# Side-chain replacements in a minibinder against a Methylosinus ATPase

Target, an ATPase from Methylosinus (possibly one domain of it): MTETRSITTDKELDHPVDAVWRAMTDSEWLAVWFFPNDIKPVEKHSFTIWSRPIERWDGEFQCKVLEVEDRKMLKFSWKGGHEELKAFGHYMDVVVTWTISELPGGHTHFHFVQEGIEAAPAADALYDIMVKGADSVLRSLAKRLPDLLEHDA

Starting minibinder: MVEEALERLDFMEELHKVAKEEGVSAVHMRAIIQGVWIDVKNTFRESPLIEILKKYFKMLFENADNPEKGLELVKKAKEEVRKAG

A model of the two together, with the target as the first chain:
Amino acid sequence: MTETRSITTDKELDHPVDAVWRAMTDSEWLAVWFFPNDIKPVEKHSFTIWSRPIERWDGEFQCKVLEVEDRKMLKFSWKGGHEELKAFGHYMDVVVTWTISELPGGHTHFHFVQEGIEAAPAADALYDIMVKGADSVLRSLAKRLPDLLEHDA
Amino acid sequence: MVEEALERLDFMEELHKVAKEEGVSAVHMRAIIQGVWIDVKNTFRESPLIEILKKYFKMLFENADNPEKGLELVKKAKEEVRKAG
Repeated sequence: MTETRSITTDKELDHPVDAVWRAMTDSEWLAVWFFPNDIKPVEKHSFTIWSRPIERWDGEFQCKVLEVEDRKMLKFSWKGGHEELKAFGHYMDVVVTWTISELPGGHTHFHFVQEGIEAAPAADALYDIMVKGADSVLRSLAKRLPDLLEHDA
Repeated sequence: MVEEALERLDFMEELHKVAKEEGVSAVHMRAIIQGVWIDVKNTFRESPLIEILKKYFKMLFENADNPEKGLELVKKAKEEVRKAG
């Protein structure tokens, strides 16, 4: 709670920035590779990321779009968890930034940043795990983007 | 497909070992488990392994505040995946 760290990961996607941008900002496309949500790519827009209800938590994260640069960057806050245990680190309060840029050949570089993760001095393994989690999410994007584009009339 | 499933379960095992030894908040555990489940769902959509993985990822999510239970569940999941291959 007193100190925070960030994690970063990167991925090259074999699709143009326009396609990747839609996958980041269209709530139905985003839900396929990320979490269920009702995002709109509009600054100050509040939205929900849905997880699964459990005892003492309704399974809803309170999110807000902080910054949008069309076809370049989406930044949002992501909060929620066990409210009663907030002081003990059982409450997520992070900021996510997704930045994309064009690569040669019409490909896209995706840069993932998550800030505000509570620091623990002996926790390098924790941050490695979180990076691997982010990689898993981006792998889903890479795998599903062709299908999403194929079904878009 | 068995090898790919075991890779995801190896990661789940690593996650739960770190959580047991270093401490990971349950909310972050659930977010990671859900994110990997989405990868699993997308990767194994048409595989018979999806039903085994769905069962165990649900239990991992529900037990995210108990890393020792999570480790037991991962080991059982690996056994079932190996038998299915």

Every structure and outcome here was predicted by computation, and none was confirmed by experiment.

## E14K and Q34F

Incorporating E14K and Q34F was predicted to reduce affinity sharply. Binder E14 had formed a salt bridge with target K132, while binder Q34 had hydrogen-bonded to target S51 and the W50 backbone. The mutant could not be placed reliably. Charge repulsion and lost hydrogen bonds were both plausible causes, but their effects could not be separated.

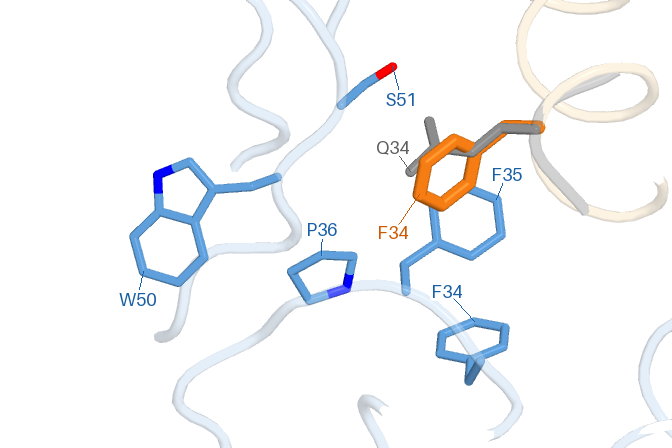
Q34F overlaid on the earlier pose, with the old side chain gray, the new one orange, and target residues including F35, W50 and S51 blue. Each close-up shows one of several predicted models, with close polar atoms joined by dashes; only those that persist from model to model count as bonds in the text.

## V18M and N42Q

Introduced together, V18M and N42Q were a large setback for predicted binding. Binder V18 had nestled against target A125, L126 and I129, and binder N42 had hydrogen-bonded to target R144 and the V32 backbone. No convincing complex emerged. Both replacements kept the general chemistry but added length, which either site may have been unable to accommodate.

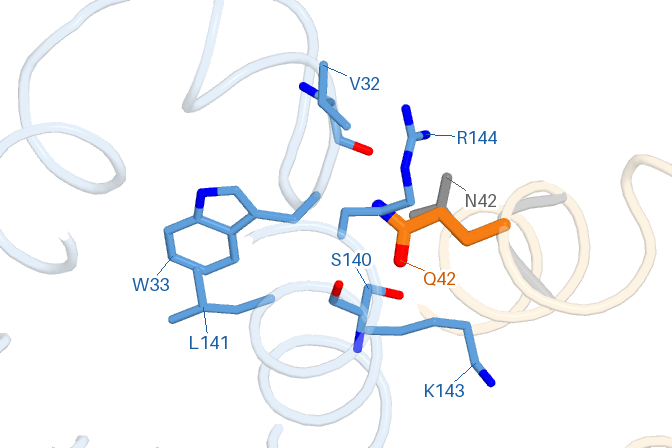
N42Q overlaid on the earlier pose, near target V32, W33 and R144.

## Q34N

The computed effect of Q34N was strongly unfavorable for binding, and the binder's placement became uncertain. Asparagine kept the amide at this helix 2 position but was one methylene shorter, probably too short to reach target S51 and the W50 backbone.

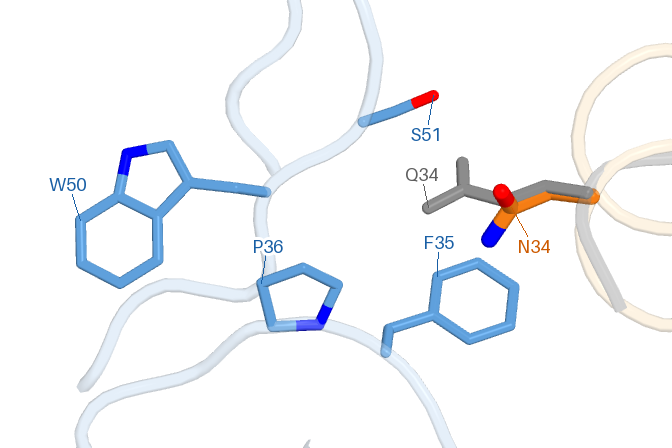
Q34N overlaid on the earlier pose, near target F35, W50 and S51.

## T43A

Carrying T43A, the binder was predicted to bind less well than the working design, still the starting sequence. Threonine in helix 2 had rested against target K143, which the smaller alanine hardly reached. Other losses may have contributed, including the salt bridge from binder D39 to target R139.

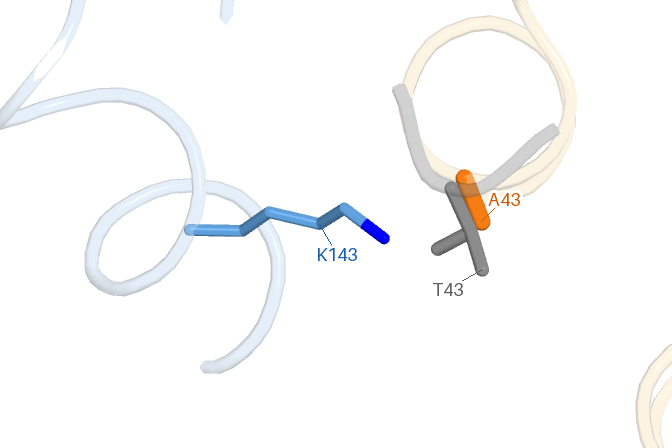
T43A beside target K143.

## F11H and L15F

Introducing F11H and L15F brought a steep decline in predicted binding. In binder helix 1, F11 had covered target I129, K132 and G133, and binder L15 had also met I129. With no dependable model of the mutant complex, neither added polarity at 11 nor added bulk at 15 could be singled out.

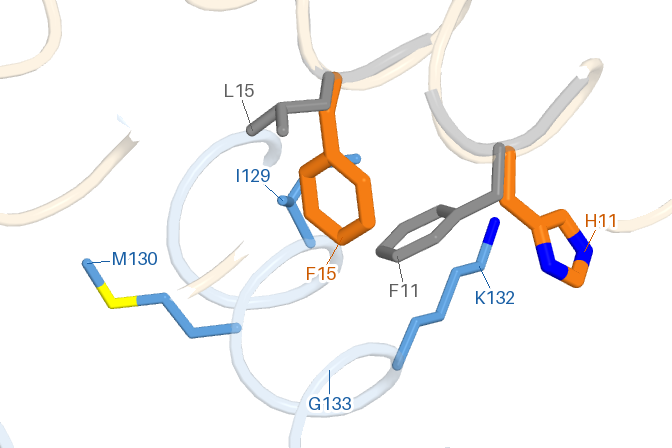
F11H and L15F overlaid on the earlier pose, near target I129, K132 and G133.

## Q34L

Incorporating Q34L was predicted to weaken affinity greatly, and no reliable binding arrangement remained. Leucine might have suited nearby target F35, but its side chain could not hydrogen-bond to target W50 or S51. Together with Q34N, this suggested that the site needed both glutamine's reach and its polar tip.

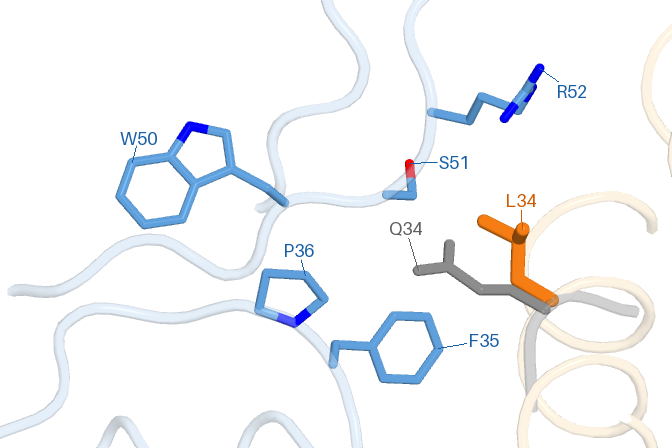
Q34L near target F35, W50 and S51.

## I38L

In this binder, I38L was a major setback for modelled binding. Isoleucine in helix 2 had lain against target W33, F34 and F35, whereas the mutant had no trustworthy placement. Leucine has the same size but branches farther from the backbone, so this aromatic patch seemed sensitive to shape.

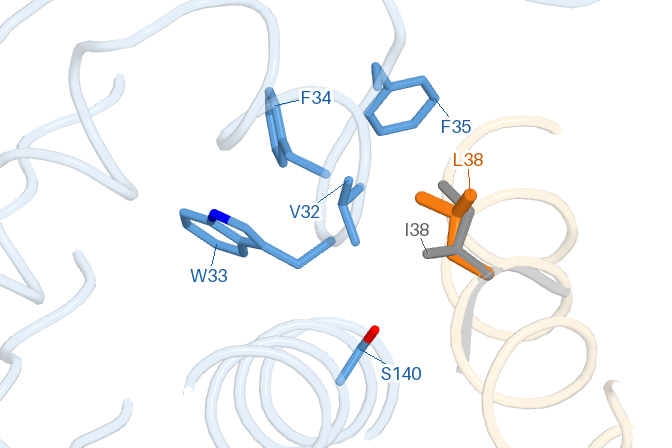
I38L near target W33, F34 and F35.

## D39Y

The predicted effect of D39Y on binding was highly unfavorable. Binder D39 had made a salt bridge with target R139 and a hydrogen bond to target S136. The mutant could not be positioned with confidence, perhaps because tyrosine removed the charge and added a bulky ring.

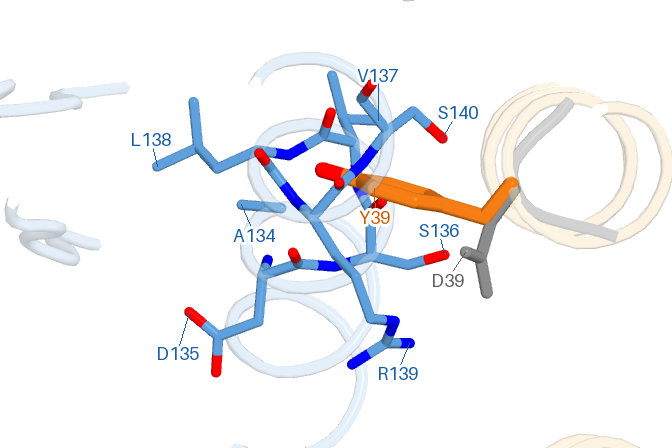
D39Y overlaid on the earlier pose, near target S136, R139 and S140.

## G35A

With G35A, the binder improved in predicted binding, and this mutant became the working design. Glycine in helix 2 had only grazed target F35, S136 and V137, while alanine's methyl group settled against F35. Binder A26 also gained contact with target H90, although binder D39 lost its hydrogen bond to target S136. Alanine probably filled a small gap and may have steadied the helix.

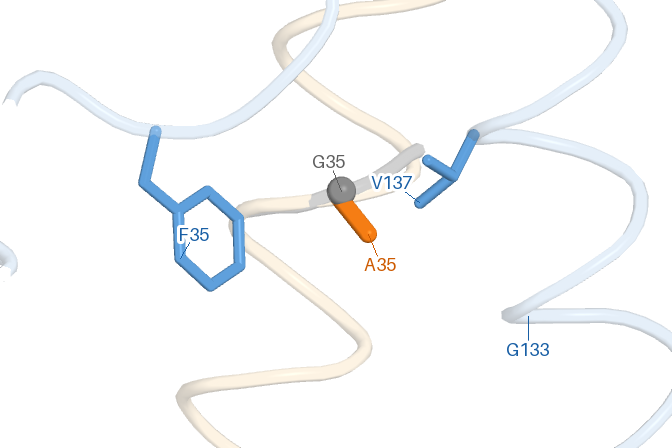
G35A near target F35, G133 and V137.

## L15Q

Introducing L15Q produced a large drop in expected binding. Leucine had leaned on target I129, and the mutant gave no credible complex. A polar amide was presumably a poor partner for that hydrocarbon side chain.

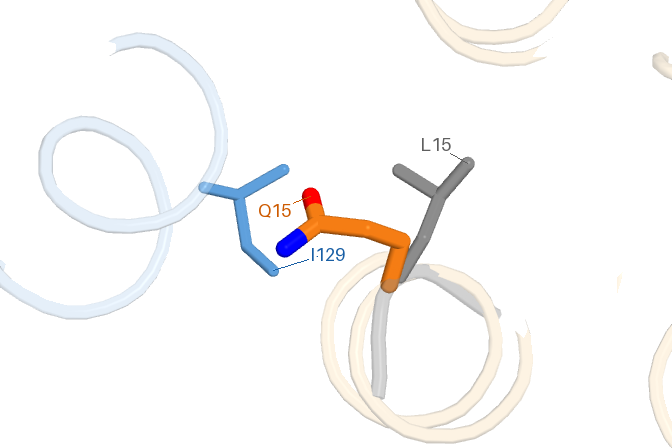
L15Q overlaid on the earlier pose, beside target I129.

## A26S and A31V

Incorporating A26S and A31V was predicted to cut affinity severely. In helix 2, binder A26 had touched target H90, while binder A31 had scarcely reached target F35 and M92. The mutant's placement was unresolved, so this pair alone could not distinguish the new hydroxyl's effect from that of the added bulk.

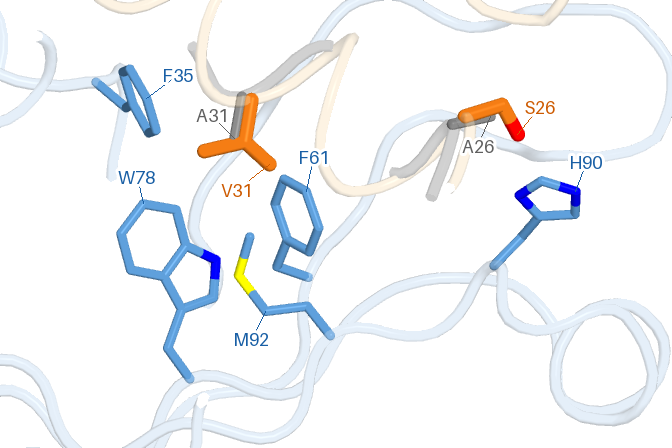
A31V and A26S overlaid on the earlier pose, near target F35, F61, H90 and M92.

## F11Q and A31I

Together, F11Q and A31I were a severe setback for computed binding and left no reliable complex. Glutamine removed the ring that had lain over target I129, and isoleucine may have crowded the space near target F35 and M92. Either could have been responsible.

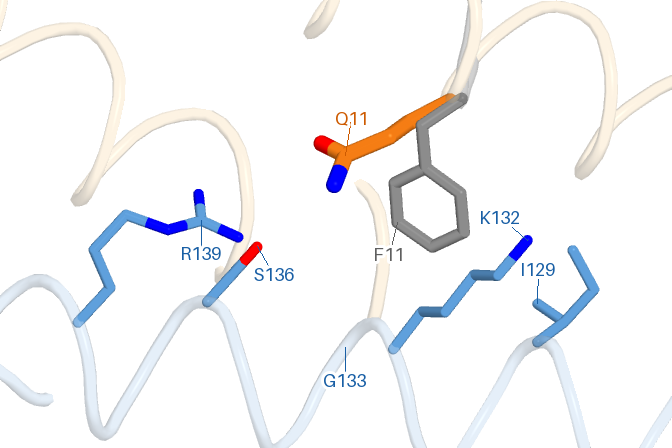
F11Q overlaid on the earlier pose, near target I129, K132 and G133.

## A31V

The predicted effect of A31V alone was favorable for binding, and it joined G35A in the working design. Valine reached target F61, W78 and M92, apparently filling a hydrophobic hollow that alanine had left open. The contact between binder A26 and target H90 was lost. Since the A26S and A31V pair had been made on the same background, its failure pointed to A26S, at least alongside valine.

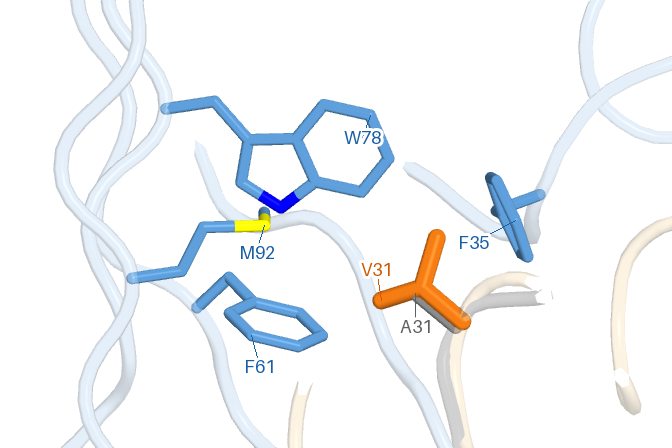
A31V near target F35, F61, W78 and M92.

## E22Y and R30V

Carrying E22Y and R30V, the binder surpassed the working design in predicted binding, and both were kept. Glutamate in helix 1 had only brushed target A122, whereas tyrosine lay against target A123 and L126. In helix 2, valine gave up arginine's close contact with target I54 and touched its surroundings lightly. Better coverage of a nonpolar patch may have helped, but neither replacement was tested alone.

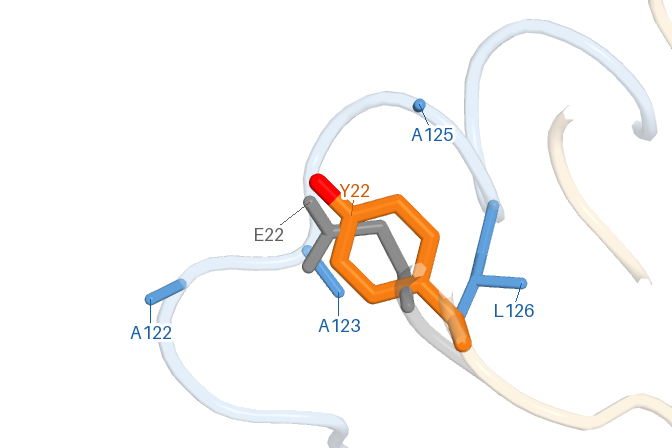
E22Y near target A122, A123, A125 and L126.

## F11H

Introducing F11H gave an improvement in predicted binding, and it entered the working design. Histidine preserved phenylalanine's contacts with target I129 and K132 and added a hydrogen bond to the I129 backbone, a likely source of the gain. Binder Y22 shifted onto target P121, A122 and A125. The result cast suspicion on L15F in the earlier pairing, although the background had since changed.

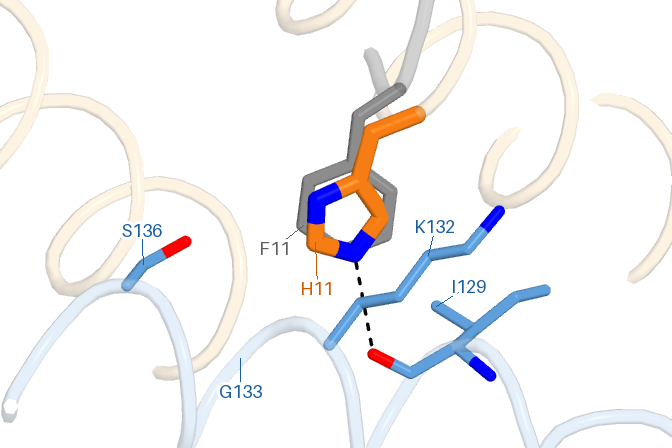
F11H near target I129, K132, G133 and S136.

## R45Y

Incorporating R45Y was predicted to leave affinity about the same, and it was not kept. This binder loop arginine had formed a salt bridge with target D147 while lying against the like-charged target R144. Tyrosine only skimmed target K143 and D147, so lost attraction and relieved repulsion may have cancelled.

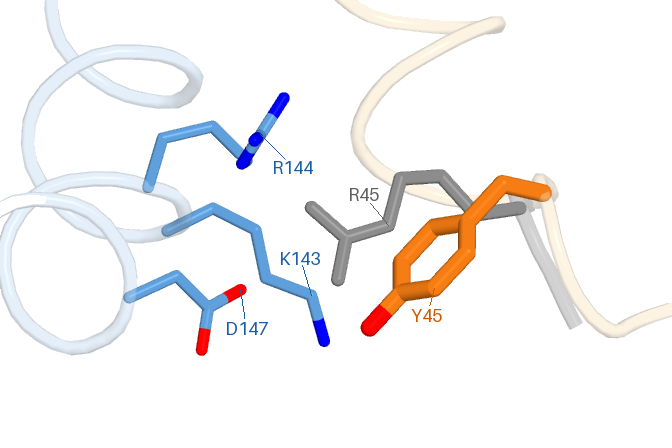
R45Y near target K143, R144 and D147.

## The final design and the target's preferences

The best design combined F11H, E22Y, R30V, A31V and G35A. It had a confidently modelled interface and was predicted to bind far better than the start.

Final sequence: MVEEALERLDHMEELHKVAKEYGVSAVHMVVIIQAVWIDVKNTFRESPLIEILKKYFKMLFENADNPEKGLELVKKAKEEVRKAG

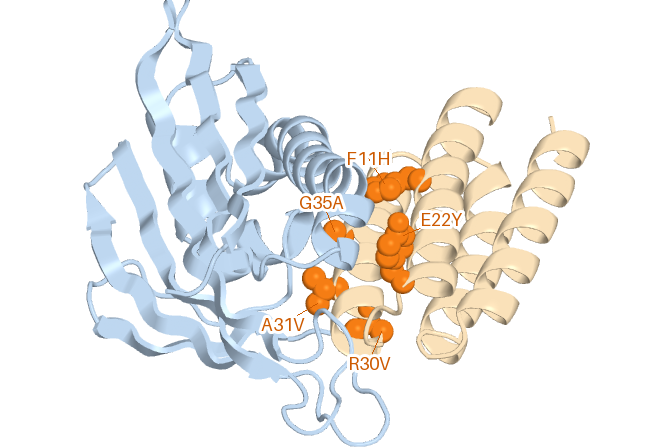
The final complex, with the target pale blue, the binder pale orange, and side chains that differ from the start as orange spheres.

The predictions favored precisely fitted contacts along binder helix 2: glutamine at 34 for target W50 and S51, isoleucine at 38 beside target W33, aspartate at 39 opposite target R139, and threonine at 43 against target K143. Binder N42 supplied further hydrogen bonds, though it was never varied alone. Modest nonpolar additions, valine at 31 and alanine at 35, suited the space near target F35 and F61.

Along helix 1, they favored histidine at 11 and leucine at 15 around target I129. Support for glutamate at 14, valine at 18 and tyrosine at 22, like that for valine at 30 in helix 2, came only from paired replacements.

They argued against shortening the side chain or removing its amide at binder position 34, moving the branch at 38, trading the acid at 39 for a large ring, trimming 43, placing a polar amide at 15, and combining serine at 26 with valine at 31.